The starting design is a 77-residue helical minibinder that lays its second helix against a largely hydrophobic patch of a YugN-like protein from Oceanobacillus.

Target: MISLDTNMPGKQGFFGKLKPHLKELGFTIDRNKDGHHAYFNGLLTSQGGKKLYLRLPFQVIQKESDQPSDQIEFGAPVLINQAPLSNLIPTQKSQQQQEEHNWKRAGEQAVQQILNHIDNNL

Starting design: SEEEELAAYDRTLAEIVEGKLPPVAAWFSGAEMIQAAKDPANRRELRRLAEKHKRLARKSRVLTRFFLDVLRMIDAN

Co-folded model of the target and the binder:
Amino acid sequence: MISLDTNMPGKQGFFGKLKPHLKELGFTIDRNKDGHHAYFNGLLTSQGGKKLYLRLPFQVIQKESDQPSDQIEFGAPVLINQAPLSNLIPTQKSQQQQEEHNWKRAGEQAVQQILNHIDNNL
Amino acid sequence: SEEEELAAYDRTLAEIVEGKLPPVAAWFSGAEMIQAAKDPANRRELRRLAEKHKRLARKSRVLTRFFLDVLRMIDAN
């Protein structure tokens, strides 16, 4: 799990206004079993059996009678590397750190583009 | 290797244009390509890939805007 340093944490908006724009980008919505935490989930790559996901966590901060009127607040975005890498030959630590640094940078720029895409609804 | 990296970008962009990956994957791949294009040796080929897939994605407003932004940023290096 790679934490992304962005200005998304603390951004707020109405679920019904944000959801269509994020679904247009191909995000899906996943909920934790506790019913209090959710995230938008987007697949970034699946080449060579490697699966990298971008997750945009959010919480409902003001519940309304209808879900689209719910007010939500974003948390810190993360990259999830869900590849079957347990079967890989051990990589040099310096090469792994450089790859993760490159992913972190690319992920942060992608989040900035997402924020630009939804800016009118924050 | 550089050639393997370029081939991986080409395959990823094709999957995005074909709808096998979501549009948000384009912004992630584009960010990687823009960083790779800081090396002048890669810039011409990366531009060619972005132009190729922009033409293939011409019916998608989201992807067309994305590829135009990537090309603009590659040229700004």

All structures and binding outcomes here are computed predictions, and none comes from an assay.

Binder residues L21, P22 and P23 lead into helix 2 across target L25, G26, L43 and T45. Binder V24 makes a backbone-to-backbone hydrogen bond with target L25 and nestles against target F27, L44 and I114. Further along, the binder's W27 and A31 rest on a target helix, while its F28 reaches between that helix and the neighboring strands. Each step mutates the incumbent, the best binder so far, and is judged against it.

## Step 1: E32L

Would I regret ordering E32L? No, it is predicted to improve binding. The glutamate in helix 2 has no stable partner on the target, whereas leucine settles against target N102 and A106. The added nonpolar contact probably outweighs some contact lost at binder L21 and P22. E32L is carried forward in the new incumbent.

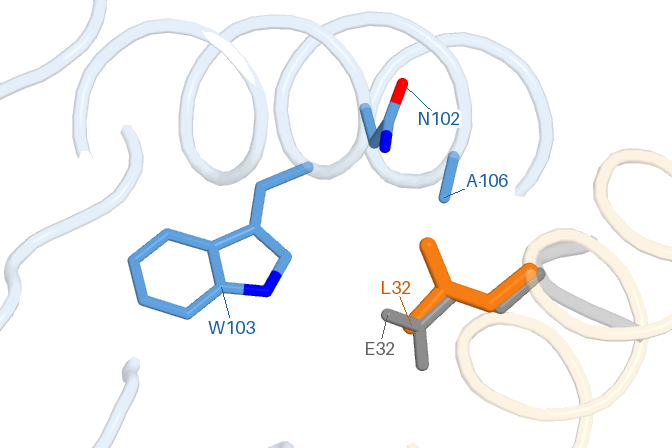
E32L, with the old side chain in gray, the new one in orange, and target N102, W103 and A106 in blue. Each close-up shows one of several predicted models, with close polar atoms joined by dashes; the description keeps to bonds found in a majority of the models.

## Step 2: F28N

Would F28N give me a better binder than I have now? No, a far worse one is predicted. The phenylalanine fills a pocket made by target L44, L52, W103, A106 and G107, of which asparagine reaches only L44. A small polar amide seems a poor replacement for a ring in such oily surroundings.

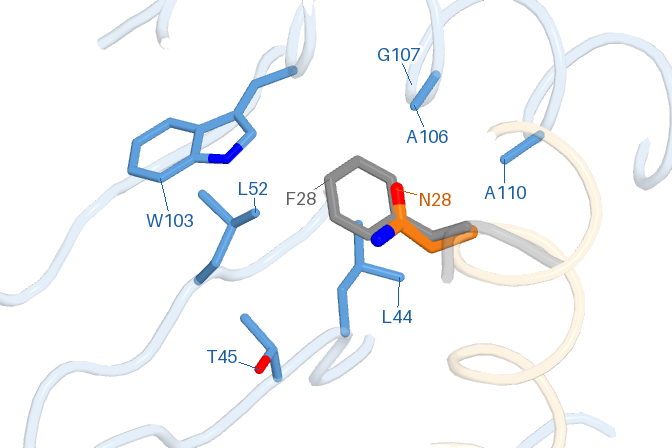
F28N among target L44, L52, W103, A106 and G107.

## Step 3: F28V

What is the call on F28V: keep, cut or indifferent? Cut, as predicted binding worsens. Valine stays in touch with target L44 and W103 but loses L52, A106 and G107. It is hydrophobic, yet apparently cannot span the pocket as the ring does.

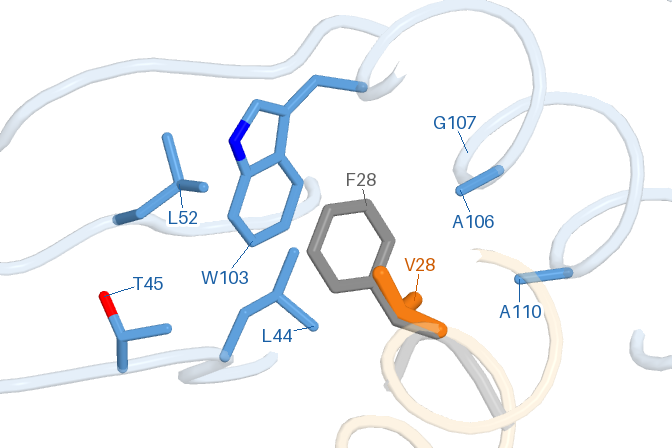
F28V with target L44, L52, W103 and A106.

## Step 4: A25P

Does A25P weaken or strengthen binding? It is predicted to weaken it greatly. The alanine, early in helix 2, lies against target L44, and the proline variant cannot be placed reliably on the target. Proline lacks a backbone NH and may distort this turn, though there are no trustworthy contacts to confirm that.

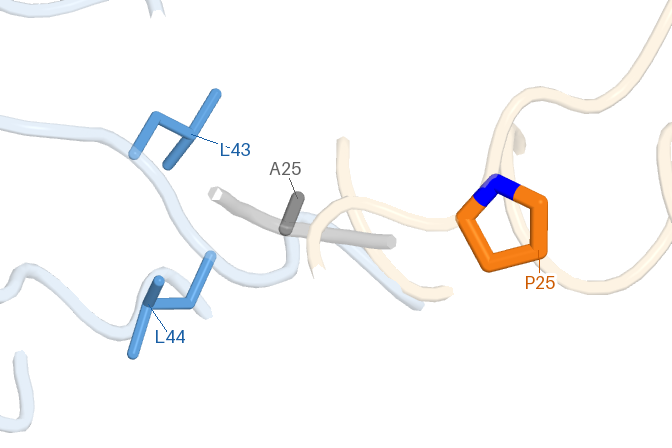
A25P laid onto the earlier design's pose, beside target L43 and L44.

## Step 5: P23H

Is P23H a mutation I would regret? Probably, since computed binding gets much worse. The proline sits at the start of helix 2 against target L25, and with histidine no convincing bound arrangement emerges. One possibility is that the rigid proline ring both shapes the helix start and suits its nonpolar neighbor.

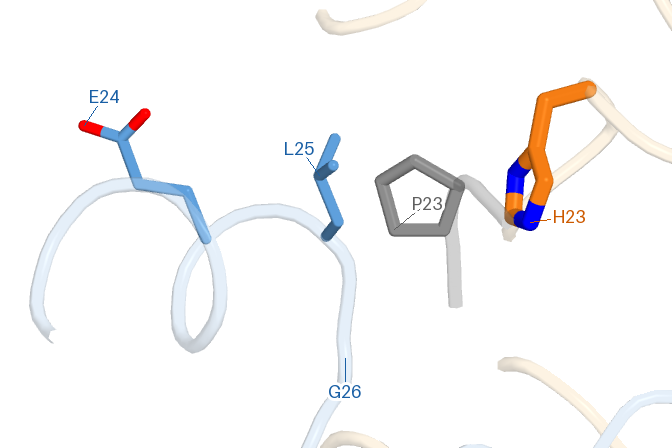
P23H laid onto the earlier design's pose, near target E24, L25 and G26.

## Step 6: F28V and A31F

Would ordering F28V with A31F get me a better binder? No, the pair is predicted to bind less well. On helix 2, F31 keeps the alanine's contacts with target A106 and Q109 and adds A110 and Q113, but binder V28 gives up target L52, A106 and G107. F28V alone fares similarly, so a ring one turn away does not appear to replace the ring in the pocket.

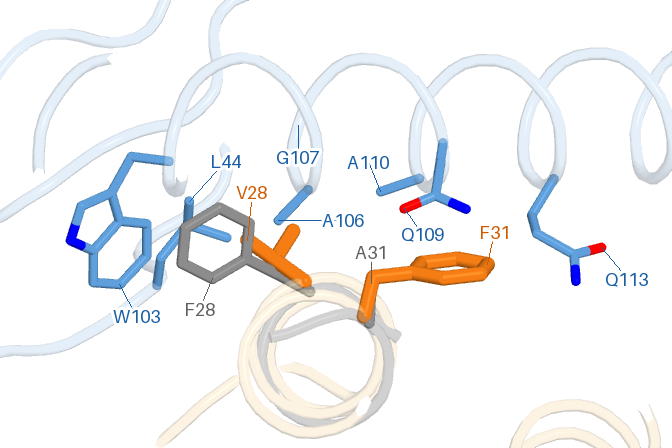
F28V and A31F with target L44, W103, A106, Q109, A110 and Q113.

## Step 7: V24Y

Should I keep V24Y, cut it or be indifferent? Cut it, because modelled binding falls sharply. Tyrosine spreads onto target G26, G42 and L43 and hydrogen bonds to the L43 backbone. However, the valine's backbone bond to target L25 and its contact with I114 are gone. The bulky ring probably unseats this end of helix 2.

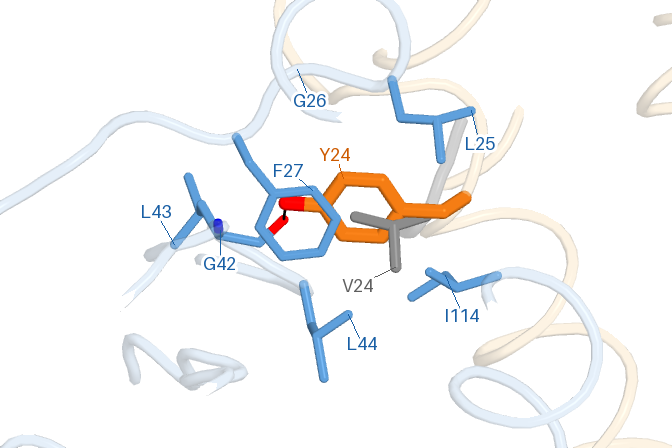
V24Y among target L25, F27, G42, L43, L44 and I114.

## Step 8: F28I

Does F28I strengthen or weaken binding? It weakens predicted binding severely. Isoleucine meets target L44, W103 and A110 but misses L52, A106 and G107. A branched chain seems a poor match for the space the flat ring occupies, although the contacts do not explain why it does worse than valine.

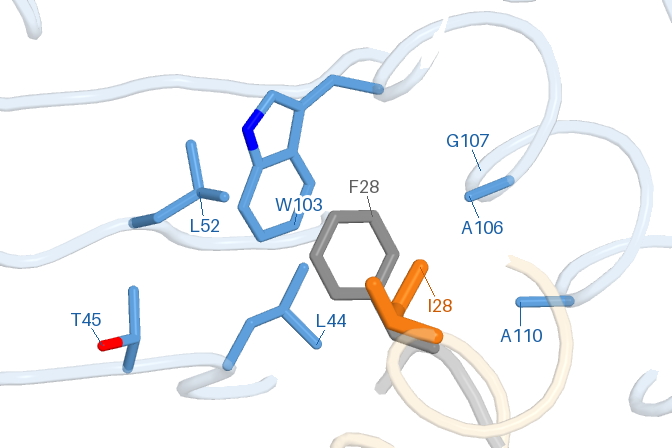
F28I with target L44, L52, W103 and A110.

## Step 9: F28L

Would I be sorry to have ordered F28L? Probably, as binding is expected to be far worse. Leucine retains target L44, W103 and A106 while losing L52 and G107. Even this usually conservative swap fares badly, suggesting that shape matters here as well as hydrophobicity.

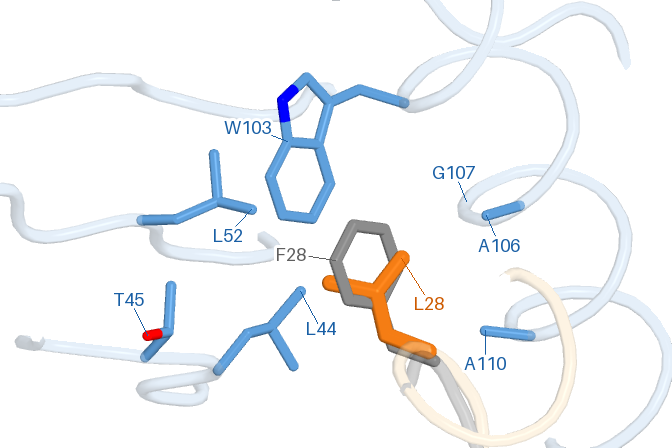
F28L among target L44, L52, W103, A106 and G107.

## Step 10: F28M

Would F28M give me a better binder than the incumbent? No, it is modelled as a much worse one. Methionine keeps the ring's partners except target L52, and binder L32 loses touch with target N102. A flexible chain may line the pocket without filling it as firmly as a rigid ring.

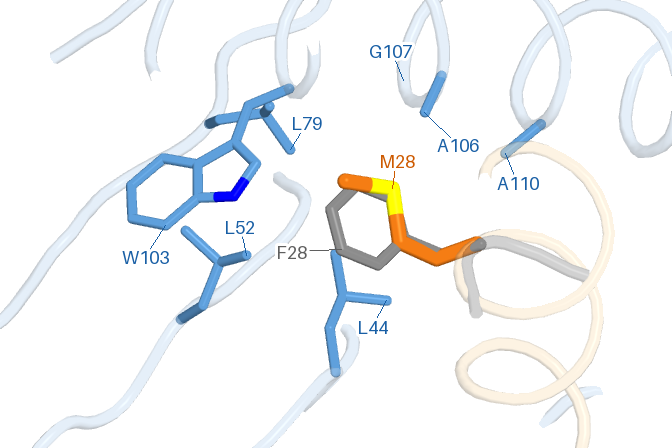
F28M with target L44, L52, L79, W103, A106 and G107.

## Step 11: F28Y

Keep, cut or indifferent on F28Y? Cut, since computed binding declines. Tyrosine preserves contact with target L44, L52, A106 and G107 but trades W103 for T45. Making room for the hydroxyl may shift the ring, so being aromatic does not seem sufficient.

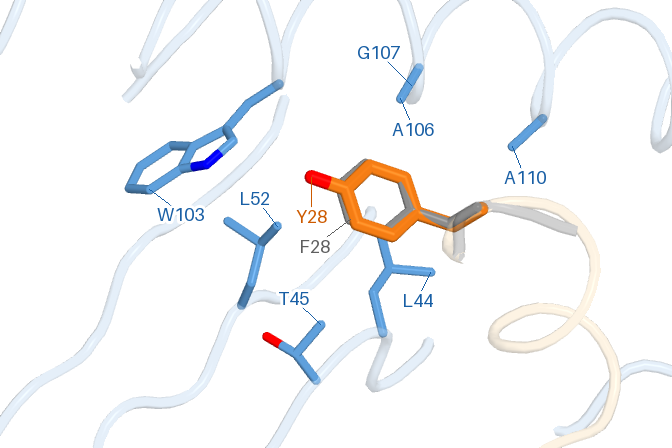
F28Y beside target L44, T45, L52 and W103.

## Step 12: A8N and V24I

Do A8N and V24I together weaken or strengthen binding? They are predicted to weaken it. In binder helix 1, the backbone hydrogen bond from A8 to target Q47 gives way to a glancing contact. Binder I24 keeps the valine's backbone bond and all its packing partners. The extra methyl group might crowd the site, but neither mutation is tested alone, so the cause stays open.

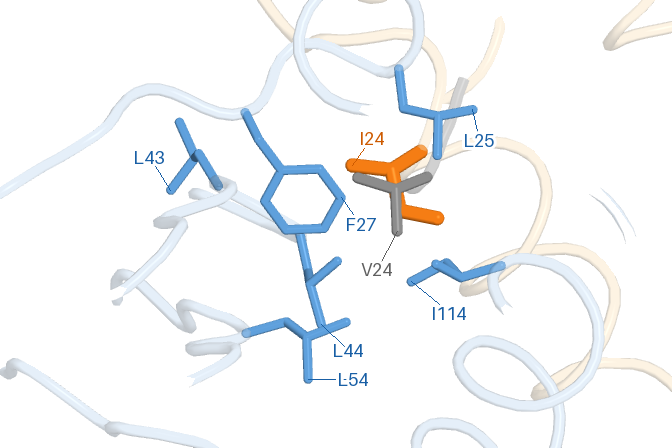
V24I among target L25, F27, L44 and I114.

## Step 13: A8H

Is A8H something I would regret ordering? Not really, as predicted binding is about the same. Histidine only grazes target Q47, and the alanine's backbone hydrogen bond disappears. That bond therefore seems to contribute little. The incumbent keeps A8.

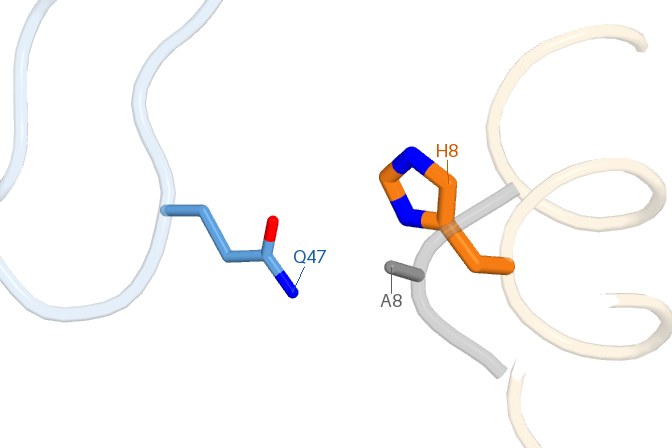
A8H next to target Q47.

## Step 14: V24W and Q35I

Would V24W with Q35I give me a better binder? No, the prediction is for a far worse one. Binder W24 reaches target G42, L43 and L54 but loses I114 and the backbone bond to L25. Further along helix 2, I35 rests on target R105 and A106, where glutamine only brushes R105. The resemblance to V24Y points toward the tryptophan, though this pair cannot establish that.

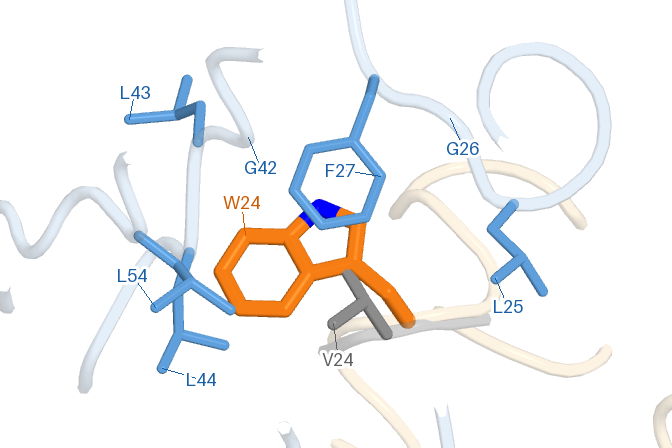
V24W with target L25, F27, G42, L43, L44 and L54.

## Step 15: T12S and A25S

What is the call on T12S with A25S: keep, cut or indifferent? Indifferent, because modelled binding is essentially flat. T12S removes a hydrogen bond from helix 1 to target Q47. Binder S25 stays against target L44 and adds a hydrogen bond to its backbone. The effects may cancel or may both be small, and neither mutation is carried forward.

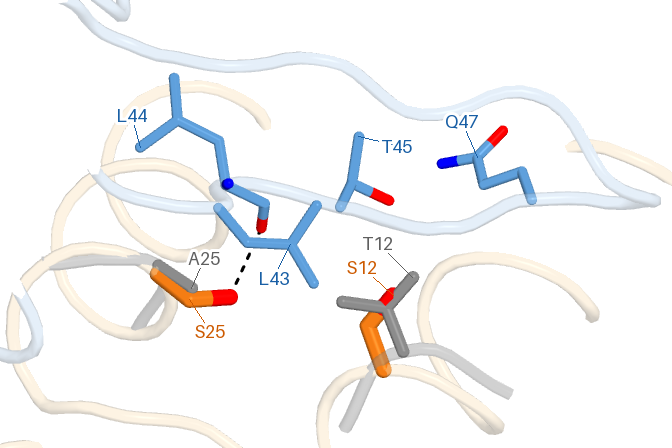
A25S and T12S with target L43, L44, T45 and Q47.

## Step 16: F28Q

Does F28Q weaken or strengthen binding? It is expected to weaken it drastically. Glutamine touches target L44 and A106 but leaves L52, W103 and G107 behind. As with asparagine, a polar amide probably gains too little in this pocket to repay leaving water.

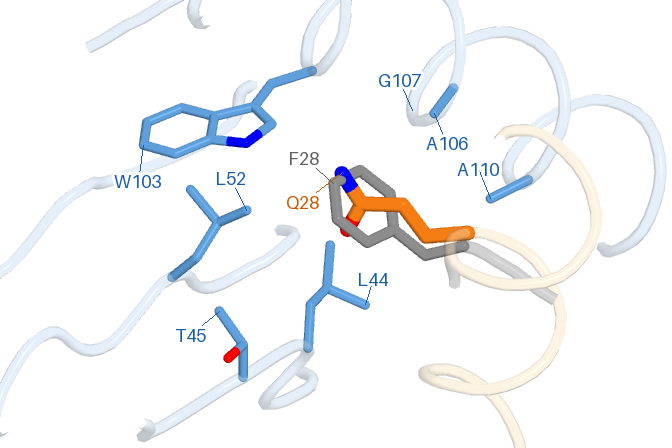
F28Q among target L44, L52, W103 and A106.

## Step 17: F28V and Q35E

Would I regret ordering F28V with Q35E? Probably, since predicted binding gets worse. Binder E35 leans on target R105 more fully than glutamine does, though no salt bridge appears despite the opposite charges. Binder V28 again holds only target L44 and W103. The outcome resembles F28V alone, so glutamate offers no evident rescue.

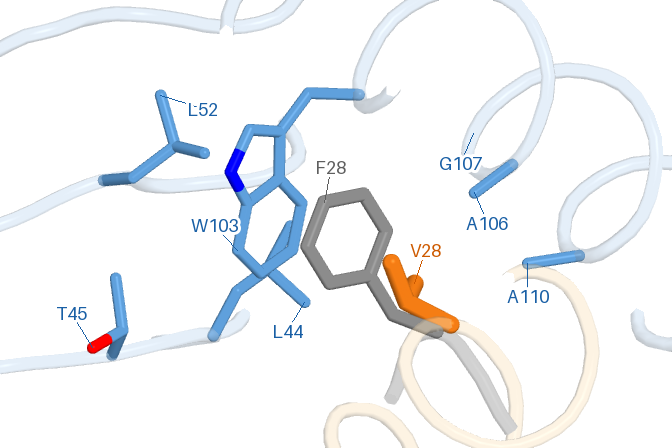
F28V beside target L44, L52, W103 and G107.

## Step 18: Q35L and L68G

Would Q35L with L68G give me a better binder than I have now? Yes, a better one is predicted. Where glutamine only skims target R105, binder L35 lies against target N102, R105 and A106, and binder R11 gains a hydrogen bond to target Q47. Position 68, in binder helix 4, has no lasting target contact before or after. The new leucine packing is a plausible cause, but it is not isolated. Both mutations join E32L in the incumbent.

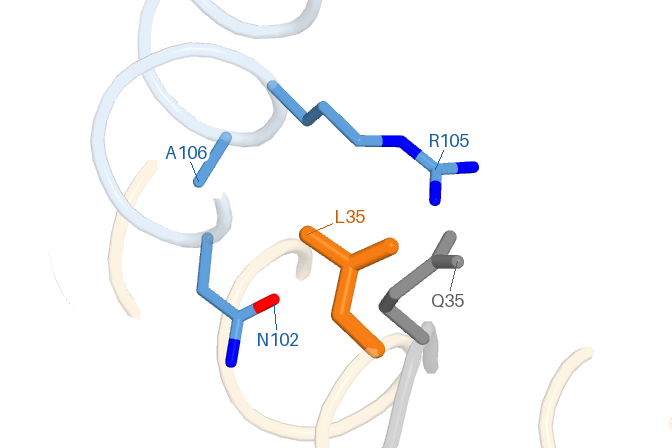
Q35L with target N102, R105 and A106.

## Step 19: F66V

Should I keep F66V, cut it or be indifferent? Keep it, as computed binding improves. The phenylalanine in helix 4 makes no consistent contact with the target, and valine only just reaches target L25. Elsewhere, binder L21 and P22 regain target L43 and binder W27 meets target A110, while binder R11 and T12 lose their hydrogen bonds to target Q47. Valine's own contact explains little, but the smaller side chain may let the binder settle differently. F66V is carried forward.

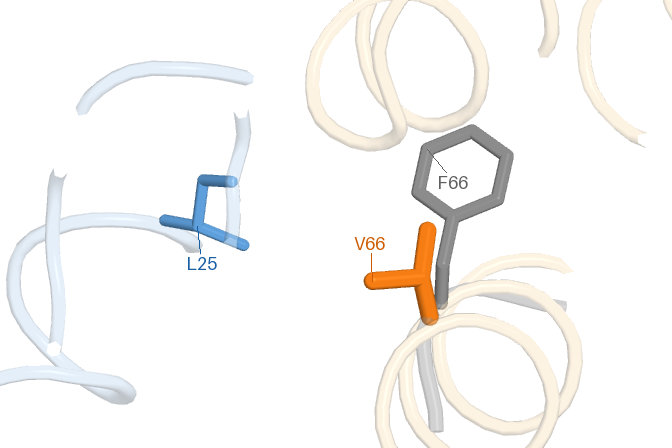
F66V near target L25, with the old binder laid onto the new pose.

## The best design and what the target wants

The best design overall carries E32L, Q35L, F66V and L68G. It is predicted to bind far better than the start, with a confidently modelled interface.

Final design: SEEEELAAYDRTLAEIVEGKLPPVAAWFSGALMILAAKDPANRRELRRLAEKHKRLARKSRVLTRVFGDVLRMIDAN

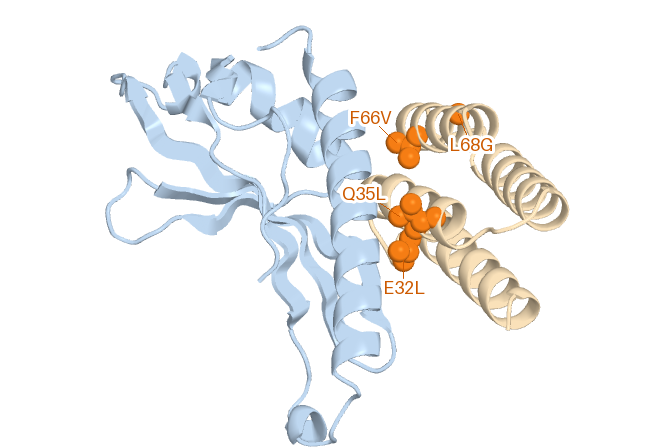
The whole final complex, with the target in pale blue, the binder in pale orange and the side chains that differ from the start as orange spheres.

The predictions favor a hydrophobic face on binder helix 2, anchored by phenylalanine at position 28. Of the residues tried there, only phenylalanine touches both target L52 and W103, and aliphatic chains, amides and tyrosine all fall short. At binder position 24 they favor a compact valine with its backbone bonded to target L25. Variants with large rings there lose that bond and do much worse. Nearby, the binder is best left with proline at 23 and a small residue at 25, where proline is to be avoided.

Further along helix 2, the predictions favor leucine at 32 and, less certainly, at 35, covering target N102, R105 and A106. Binder W27 and A31 also lie on that target helix, although W27 is never varied. In helix 4, valine is preferred to phenylalanine at 66, and the final model shows further contacts whose value is untested: binder R61 forms a salt bridge with target E24, binder R65 hydrogen bonds to target H117, and binder M73 rests on target Q109 and Q113. Hydrogen bonds from helix 1 to target Q47 appear dispensable. Overall, the predictions reward extending nonpolar contact along helix 2 while leaving the fit of binder V24 and F28 undisturbed.